A lysine in one of the target's helices stood out at this site, because the starting antibody surrounded it with aspartates. The target was a bacterial XRE family transcriptional regulator, and the binder was an antibody Fv with a heavy chain (HC) and a light chain (LC). All structures here were computed, so every effect on binding is a prediction and nothing was measured.

Target sequence: MRTAVPDLLPAKVKRTLAKLGADIALARRKRSLTTVMMAERLGVAKSTYLKVEKGDPSVGMGTYAMTFFVLGFDQALGEIVDPKRDDQGLLLDAERLPQRVRARRTLRAL

Starting Fv: VH: QVQLVQSGAEVKKPGSSVKVSCKVSGGDFQFDAINWVRQAPGQGLEWMGRILTIIGTTNYAQKFQGRVTITADESTSTAYMELSSLRSEDTAVYYCARRAEGGDRGIWGQGTMVTVSS VL: DIQMTQSPSSLSASVGDRVTITCQASQDIDDDVNWYQHKPGKAPNLLISDASTLLTGVPSRFSGSGSGTHFTFTISSLQPEDIATYYCQHYDPGSPSTFGQGTKLEIK

In silico complex, binder last:
């Protein structure tokens, strides 16, 4: 049947990854690093690193994480789904609270 | 101001080993690619191997596989190249090298002469 | 390991001449080629990376081209200070590297 080679990702996800790749390239250039130097620091082939700068979803998350580490963005990566700032997660926890316990943060999503 | 400073010249007997050090001053050793290159008298440049210090990955030229070991010590910012089972044809100047931070030109150590003689 | 076959092995030319050195890879290596200049008593000097990218501070008379298996290094107008041995190198961080045999360049 239909072997859709293309577009298994939503267009918005593709755009987000393409923007991330472009921002990585800019951050690299601002630090005066060549693509070969990035590949050296990541321990990958240059062609693999070039896919990162295109936002290629086939590159493993580990390689993106290492890229953030090399560029100094590894702490930001660790905070993306920080449970203390996940308002929906806090709301879901409050829906399962015992009768006598109230979340420190007031919930309003009803 | 990255500099690569190598250990001094050595005279070795056939069958022994040599370990050459390469201290990196300046820059960020954690993210280095340290390559080792030698040149025997009257010969061209010969790539021996490389360590990528971030995860300790090594690549060796097939010619040296089994005789060369490249290591790095992050606490002293020093890379090492050890060549075992030395022969007279291993007489050469041995260099360590990396790319310059802030540019893409290479930075080379001063070279270490290793002489293998009986 | 990839083999890099460099030619000629030596070359004599006059000041102002165009000089061309070639390098053949044993397999497709995309543009993963460096060109080095090596003068006696000095460290090798990287001139060109990624087959054609001229490094900062390298005079514009130097250039490189090619991809795949065939690569060319050119000095557009030879100068006296260009006396050196020149090397191509296959270089990709994910794999072993290889130098060509070198080309000794002399002024006639």
């Amino acid at each position: 049947m239909r072997t859709a080679v293309p577009d298994l990702l939503p267009a918005k996800v593709k755009r987000t990854l393409a923007k991330l790749g472009a921002d990585i390239a800019l951050a690299r250039r601002k630090r005066s690093l060549t693509t070969v130097m990035m590949a050296e620091r990541l321990g990958v082939a240059k062609s693999t690193y070039l896919k990162v700068e295109k936002g290629d979803p086939s590159v493993g998350m580990g390689t993106y994480a290492m890229t953030f580490f090399v560029l100094g963005f590894d702490q930001a990566l660790g905070e993306i789904v920080d449970p203390k700032r996940d308002d929906q997660g806090l709301l879901l926890d409050a829906e399962r609270l015992p009768q006598r316990v109230r979340a420190r943060r007031t919930l309003r999503a009803l | 101001q990255v500099q690569l400073v190598q250990s001094g010249a050595e005279v070795k007997k056939p069958g022994s080993s040599v370990k050459v050090s390469c201290k990196v001053s300046g820059g960020d050793f954690q993210f280095d690619a340290i390559n080792w290159v030698r040149q025997a008298p009257g010969q061209g440049l010969e790539w021996m191997g490389r360590i990528l210090t971030i995860i300790g990955t090594t690549n060796y030229a097939q010619k040296f596989q089994g005789r060369v070991t490249i290591t790095a010590d992050e606490s002293t910012s020093t890379a090492y190249m050890e060549l075992s089972s030395l022969r007279s044809e291993d007489t050469a100047v041995y260099y360590c090298a990396r790319r310059a931070e802030g540019g893409d030109r290479g930075i080379w150590g001063q070279g270490t002469m290793v002489t293998v003689s009986s | 390991d990839i083999q890099m076959t460099q030619s000629p092995s030596s070359l004599s030319a006059s000041v102002g001449d165009r000089v061309t050195i070639t390098c053949q890879a044993s397999q497709d290596i995309d543009d993963d080629v460096n060109w080095y200049q090596h003068k006696p008593g000095k460290a090798p000097n990287l001139l060109i990376s990624d087959a054609s990218t001229l490094l900062t501070g390298v005079p514009s008379r130097f250039s490189g081209s090619g991809s795949g298996t065939h690569f060319t290094f050119t000095i557009s107008s030879l100068q006296p200070e260009d006396i050196a041995t020149y090397y191509c190198q296959h270089y990709d961080p994910g794999s072993p590297s290889t130098f060509g045999q070198g080309t000794k360049l002399e002024i006639k």

Numbering runs sequentially along each chain, not by an antibody scheme. Binder residues carry HC or LC, and unprefixed residues are the target's.

That lysine, Lys46, formed salt bridges with LC Asp31, LC Asp32 and LC Asp50. On a neighboring helix, Glu40 accepted a hydrogen bond from LC Tyr91, while Arg41 paired with HC Glu101 and lay near the like-charged HC Arg98. Met66, Phe69 and Val70 offered a hydrophobic patch. Each trial was compared with the reference, the best design up to that point.

Trial 1 was HC G102H, at a CDR-H3 glycine that only grazed Ser32. Predicted binding was essentially unchanged, and the edit was not kept. The histidine rested against Ser32, but covering a small polar loop residue apparently offered little.

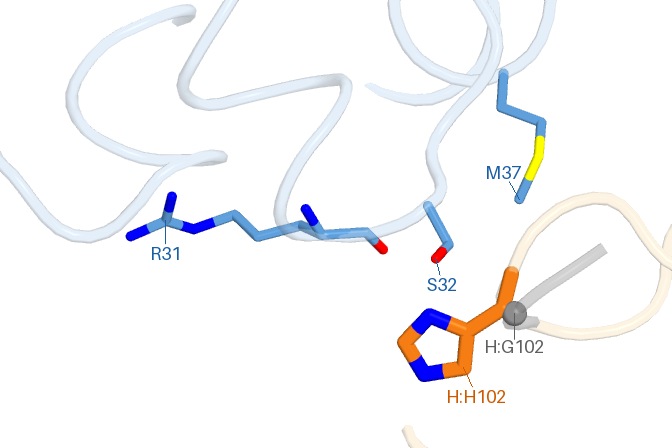
HC G102H near Arg31, Ser32 and Met37, with the old side chain gray, the new one orange and target residues blue. Here and below, any dashes link polar atoms that lie close in one sampled model; some don't hold up in repeat predictions, and the text doesn't count them.

Trial 2 combined HC F31R + HC G102L + LC D31Y. HC Phe31, in CDR-H1, lay against Arg41, Phe69 and Val70, HC Gly102 brushed Ser32, and LC Asp31, in CDR-L1, paired with Lys46. Predicted binding was far weaker, and no reliable pose emerged. Putting a positive charge beside Arg41 and removing a partner of Lys46 were both plausible causes.

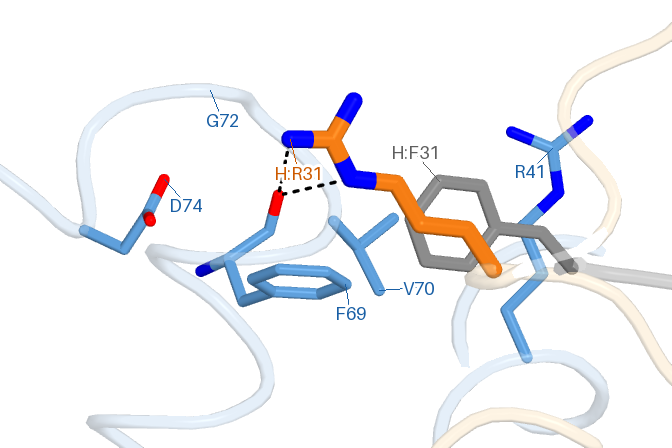
HC F31R with Arg41, Phe69, Val70, Gly72 and Asp74.

In trial 3, HC G103D replaced a CDR-H3 glycine that lightly touched Ser32 and Met37. Predicted binding improved, and this became the reference. The aspartate itself only skimmed Met37. However, HC Glu101 gained contact with Arg31 and Leu33, and LC Gly94 made a backbone hydrogen bond with Val44, while HC Leu52 eased away from Glu40. The benefit was probably indirect, perhaps because aspartate restricted a flexible, glycine-rich loop.

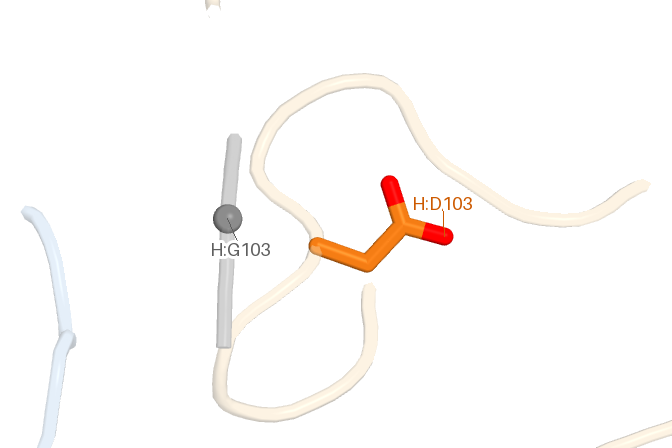
HC G103D, with no target residue near enough to draw.

Trial 4 tested HC I54L in CDR-H2, where the isoleucine sat against Met66 and Phe69. The swap was predicted to diminish binding and was dropped. Leucine reached the same partners and HC Gln30 settled against Phe69, but HC Glu101 lost Arg31. These shifts gave no clear explanation.

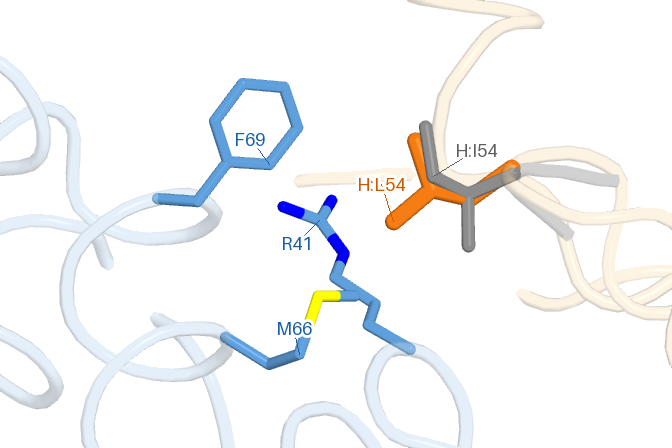
HC I54L beside Arg41, Met66 and Phe69.

Trial 5 joined HC F31Y + HC A33Y + HC G102K. HC Phe31 covered Arg41, Phe69 and Val70, HC Ala33 touched Glu40, and HC Gly102 by now shared a backbone hydrogen bond with Ser32. Predicted binding was reduced. HC Tyr33 still met Glu40, but neither HC Tyr31 nor HC Lys102 held a stable contact, and HC Glu101 lost Arg31. The added bulk may have pushed the loops off the surface.

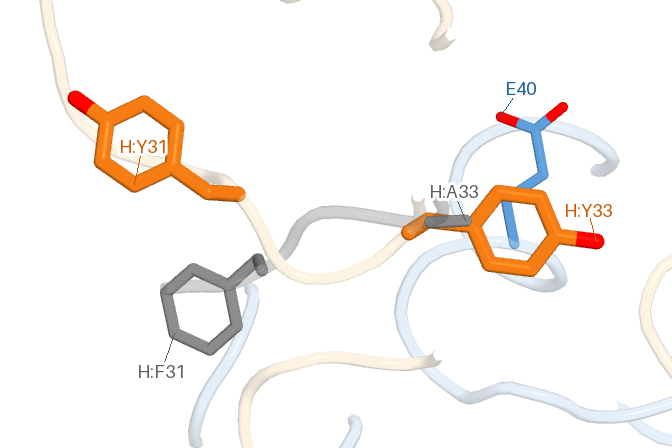
HC F31Y + HC A33Y near Glu40, with the old binder overlaid on the new pose.

For trial 6, the edits were HC F31Y + HC L52I + HC R99I. Besides HC Phe31 on the hydrophobic patch, they replaced a CDR-H2 leucine grazing Glu40, Leu42 and Gly43, and a CDR-H3 arginine that lay along Met37 and formed a salt bridge with Glu40. Predicted binding fell sharply, leaving no trustworthy pose. Isoleucine could not replace that charge pair, though the other edits may have contributed.

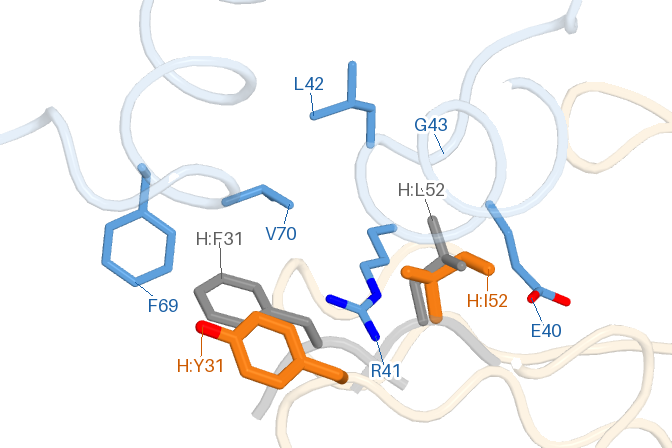
HC L52I + HC F31Y with Glu40, Arg41, Leu42, Gly43, Phe69 and Val70.

Trial 7 brought together HC Q30T + HC L52Y + LC D92E. HC Gln30 skimmed Phe69, and HC Leu52 skimmed Glu40, Leu42 and Gly43. LC Asp92, in CDR-L3, touched Ala45 and hydrogen-bonded to the Lys46 backbone. The set was predicted to diminish binding greatly, and the pose was uncertain. Tyrosine may have been too large, or glutamate too long for the backbone bond.

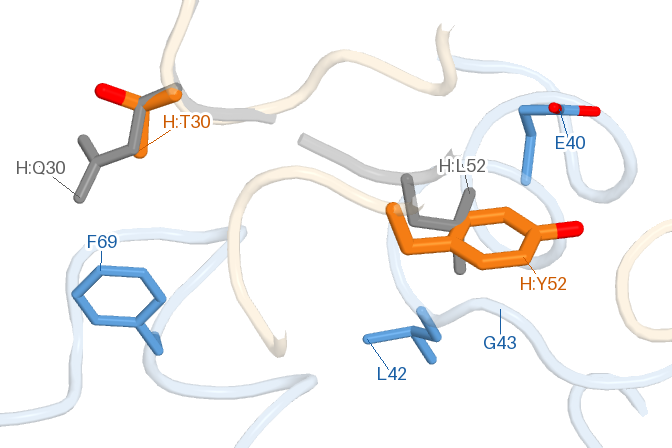
HC L52Y + HC Q30T near Glu40, Leu42, Gly43 and Phe69.

Trial 8 was HC I54L + HC D104W + LC Y91F. HC Ile54 met Met66 and Phe69, HC Asp104 brushed Thr34 and Met37, and LC Tyr91 leaned on Val36 while hydrogen-bonding to Glu40. Predicted binding was much weaker, with no dependable pose. Phenylalanine lacked the hydroxyl for Glu40, tryptophan may have crowded CDR-H3, and the leucine had already been unfavorable alone.

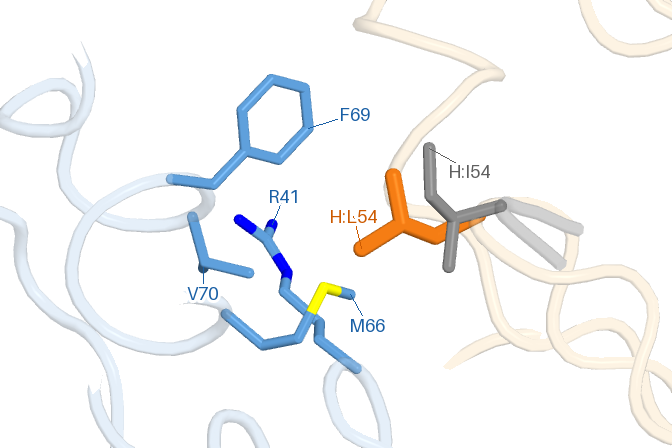
HC I54L with Arg41, Met66, Phe69 and Val70.

Trial 9 applied LC D31L + LC Y91D + LC D92T. The original residues bonded to the Lys46 side chain, Glu40 and the Lys46 backbone, respectively. Predicted binding was greatly reduced, and the complex could not be placed with confidence. Likely reasons were a weakened acidic cluster at Lys46 and a new negative charge facing Glu40.

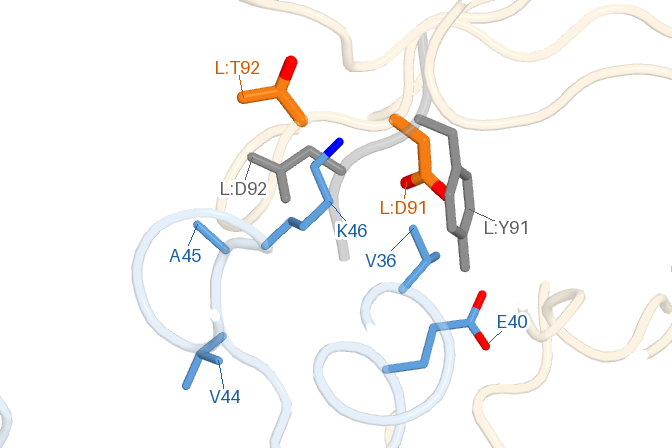
LC Y91D + LC D92T overlaid on the earlier design's pose, with Val36, Glu40, Val44, Ala45 and Lys46.

In trial 10, HC D104K + LC D92N + LC P93Y changed the aspartate near Thr34 and Met37, the aspartate holding the Lys46 backbone, and a CDR-L3 proline nestled against Ala39 and Glu40. Predicted binding dropped steeply, and no convincing pose remained. Tyrosine may not have fitted so close to the helix, and the other edits removed negative charge near a site bearing basic residues.

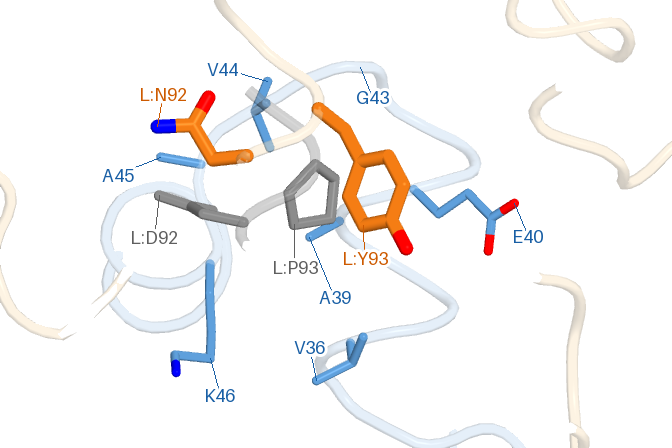
LC P93Y + LC D92N with Val36, Ala39, Glu40, Val44, Ala45 and Lys46.

Trial 11 made the single edit LC P93A at that proline against Ala39 and Glu40. Predicted binding was weaker. Alanine kept both contacts, but LC Asp50 lost its packing against Lys46, and HC Glu101 lost Arg31 and Leu33. In this background, removing the rigid ring may have let the whole Fv shift.

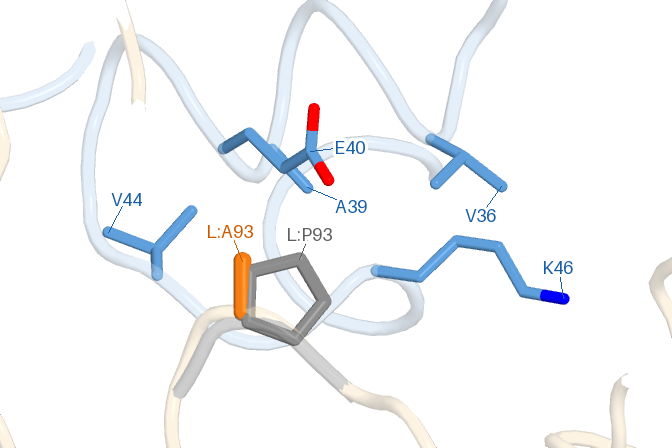
LC P93A among Val36, Ala39, Glu40, Val44 and Lys46.

Trial 12 used HC R99W + HC D104N + LC D31T. HC Arg99 paired with Glu40, HC Asp104 grazed Thr34 and Met37, and LC Asp31 paired with Lys46. The edits were predicted to diminish binding severely, and the modeled pose was unreliable. Removing charge partners for both Glu40 and Lys46 was the likeliest cause.

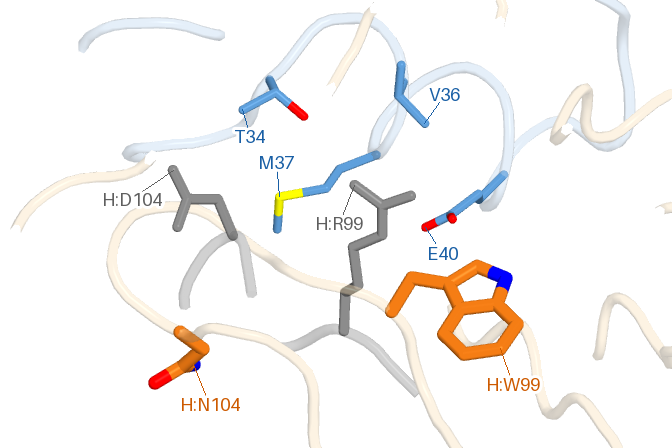
HC R99W + HC D104N overlaid on the earlier design's pose, with Thr34, Val36, Met37 and Glu40.

Trial 13 combined HC L52T + HC I54L + HC G106L. HC Leu52 lightly touched Glu40, Leu42 and Gly43, HC Ile54 lay on Met66 and Phe69, and HC Gly106, in CDR-H3, had no lasting target contact. Predicted binding was stronger, and all three edits entered the reference.

HC Thr52 settled against Gly43, HC Leu54 kept the hydrophobic contacts, and HC Leu106 stayed off the target. LC Pro93 gained Val36 and HC Arg98 moved away from Arg41, although HC Glu101 lost Arg31 and Leu33. The smaller threonine may have allowed a closer fit, but no edit could be credited alone. Since HC I54L had been unfavorable by itself, its companions either outweighed it or changed its setting.

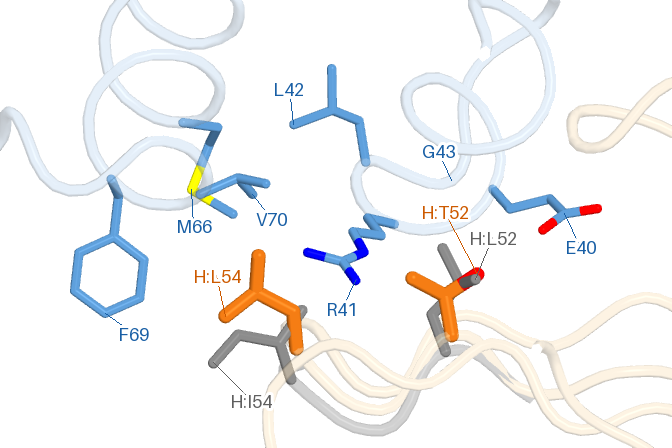
HC L52T + HC I54L with Glu40, Arg41, Gly43, Met66, Phe69 and Val70.

Trial 14 was HC T53V + HC D104G + LC P93A. HC Thr53, in CDR-H2, made no steady contact, HC Asp104 skimmed Thr34 and Met37, and LC Pro93 touched Val36, Ala39 and Glu40. The combination was predicted to boost binding and became the reference.

HC Val53 remained off the target, HC Gly104 kept the light contacts, and LC Ala93 retained Ala39 and Glu40. HC Thr52 now hydrogen-bonded to the Glu40 backbone and touched Arg41, even as HC Arg98 returned near Arg41. Trimming side chains may have let the Fv seat more snugly. LC P93A, like HC I54L, had been carried forward in a group after faring poorly alone.

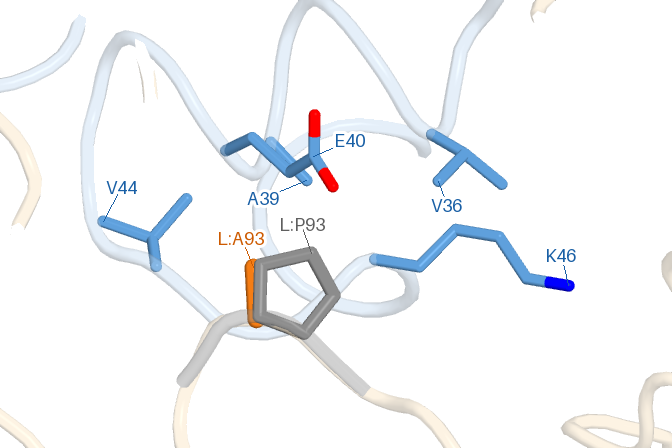
LC P93A beside Val36, Ala39, Glu40, Val44 and Lys46.

Trial 15, HC D103G, restored glycine where the aspartate only brushed Thr34. Predicted binding was reduced, so the aspartate stayed. Glycine made no stable contact, and HC Thr52 lost both its bond to Glu40 and its contact with Arg41, while HC Arg98 moved away from Arg41. Together with trial 3, this suggested that HC Asp103 helped by shaping the loop.

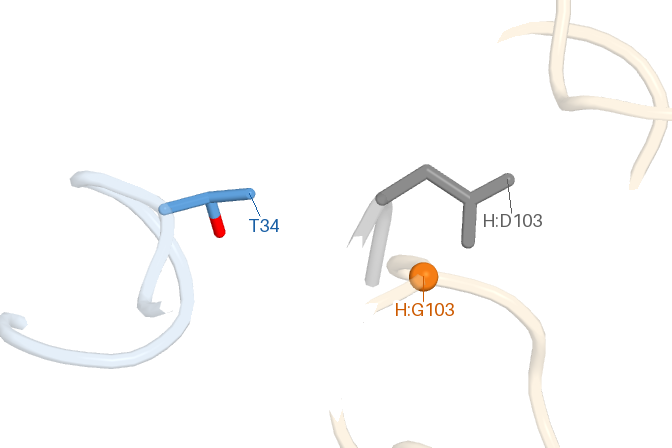
HC D103G near Thr34.

Trial 16 tried HC Q30R + LC I29V + LC D30G. HC Gln30 grazed Phe69, and neither CDR-L1 residue held a target contact. Predicted binding was about the same, and the reference stood. The arginine also just grazed Phe69 and the LC positions stayed clear, consistent with a tolerant rim.

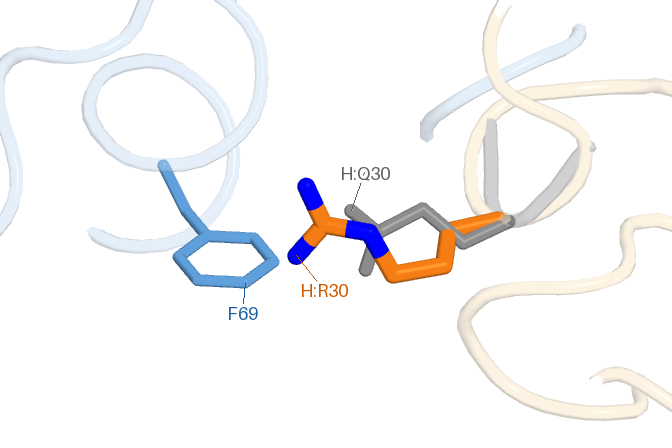
HC Q30R next to Phe69.

Trial 17 introduced HC I55E + HC E101S + LC Y91H. HC Ile55, in CDR-H2, brushed Leu42, Gly43 and Met66, HC Glu101 lay on Met37 and paired with Arg41, and LC Tyr91 met Val36 and Glu40. Predicted binding was far weaker. HC Ser101 only skimmed Ser32 and Met37, LC His91 kept a hydrogen bond to Glu40 but lost Val36, and HC Glu55 pressed on Met66. The missing salt bridge and a charge against the hydrophobic patch probably both hurt.

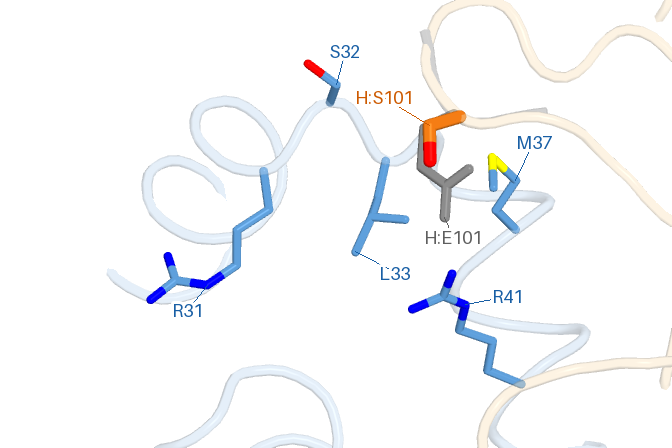
HC E101S with Arg31, Ser32, Leu33, Met37 and Arg41.

The best design was that of trial 14, carrying HC L52T + HC T53V + HC I54L + HC G103D + HC D104G + HC G106L + LC P93A. Its predicted binding was far stronger than the starting Fv's, and its interface was modeled with confidence.

Final Fv: VH: QVQLVQSGAEVKKPGSSVKVSCKVSGGDFQFDAINWVRQAPGQGLEWMGRITVLIGTTNYAQKFQGRVTITADESTSTAYMELSSLRSEDTAVYYCARRAEGDGRLIWGQGTMVTVSS VL: DIQMTQSPSSLSASVGDRVTITCQASQDIDDDVNWYQHKPGKAPNLLISDASTLLTGVPSRFSGSGSGTHFTFTISSLQPEDIATYYCQHYDAGSPSTFGQGTKLEIK

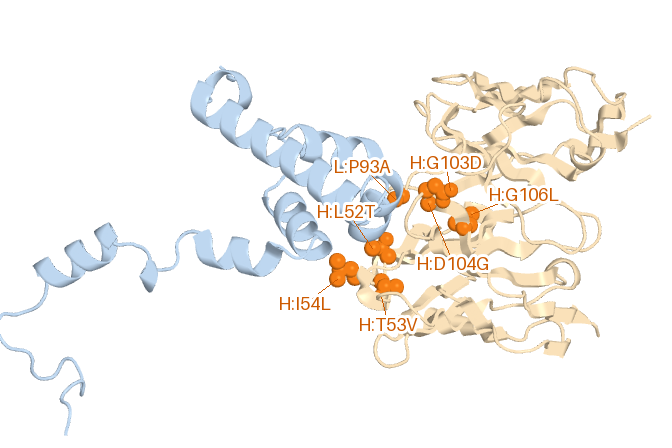
The final complex, with the target pale blue, the binder pale orange and side chains differing from the start as orange spheres.

Overall, the predictions favored matching each of the site's central charges. That meant LC Asp31, LC Asp32 and LC Asp50 around Lys46, with LC Asp92 on its backbone, HC Glu101 for Arg41, and HC Arg99 and LC Tyr91 for Glu40. The Met66, Phe69 and Val70 patch suited nonpolar side chains, namely HC Phe31 and an aliphatic residue at HC 54. Close to the Glu40 helix, the best design used small residues, including HC Ala33, HC Thr52, HC Gly104 and LC Ala93. HC Gly102 met the Ser32 backbone, and HC Asp103 was favored despite little direct contact.

The predictions argued against removing those charge partners, adding charge on the hydrophobic patch, or putting large aromatics at the small positions. Most of that evidence came from combined edits, so it supported the overall pattern more firmly than any single substitution.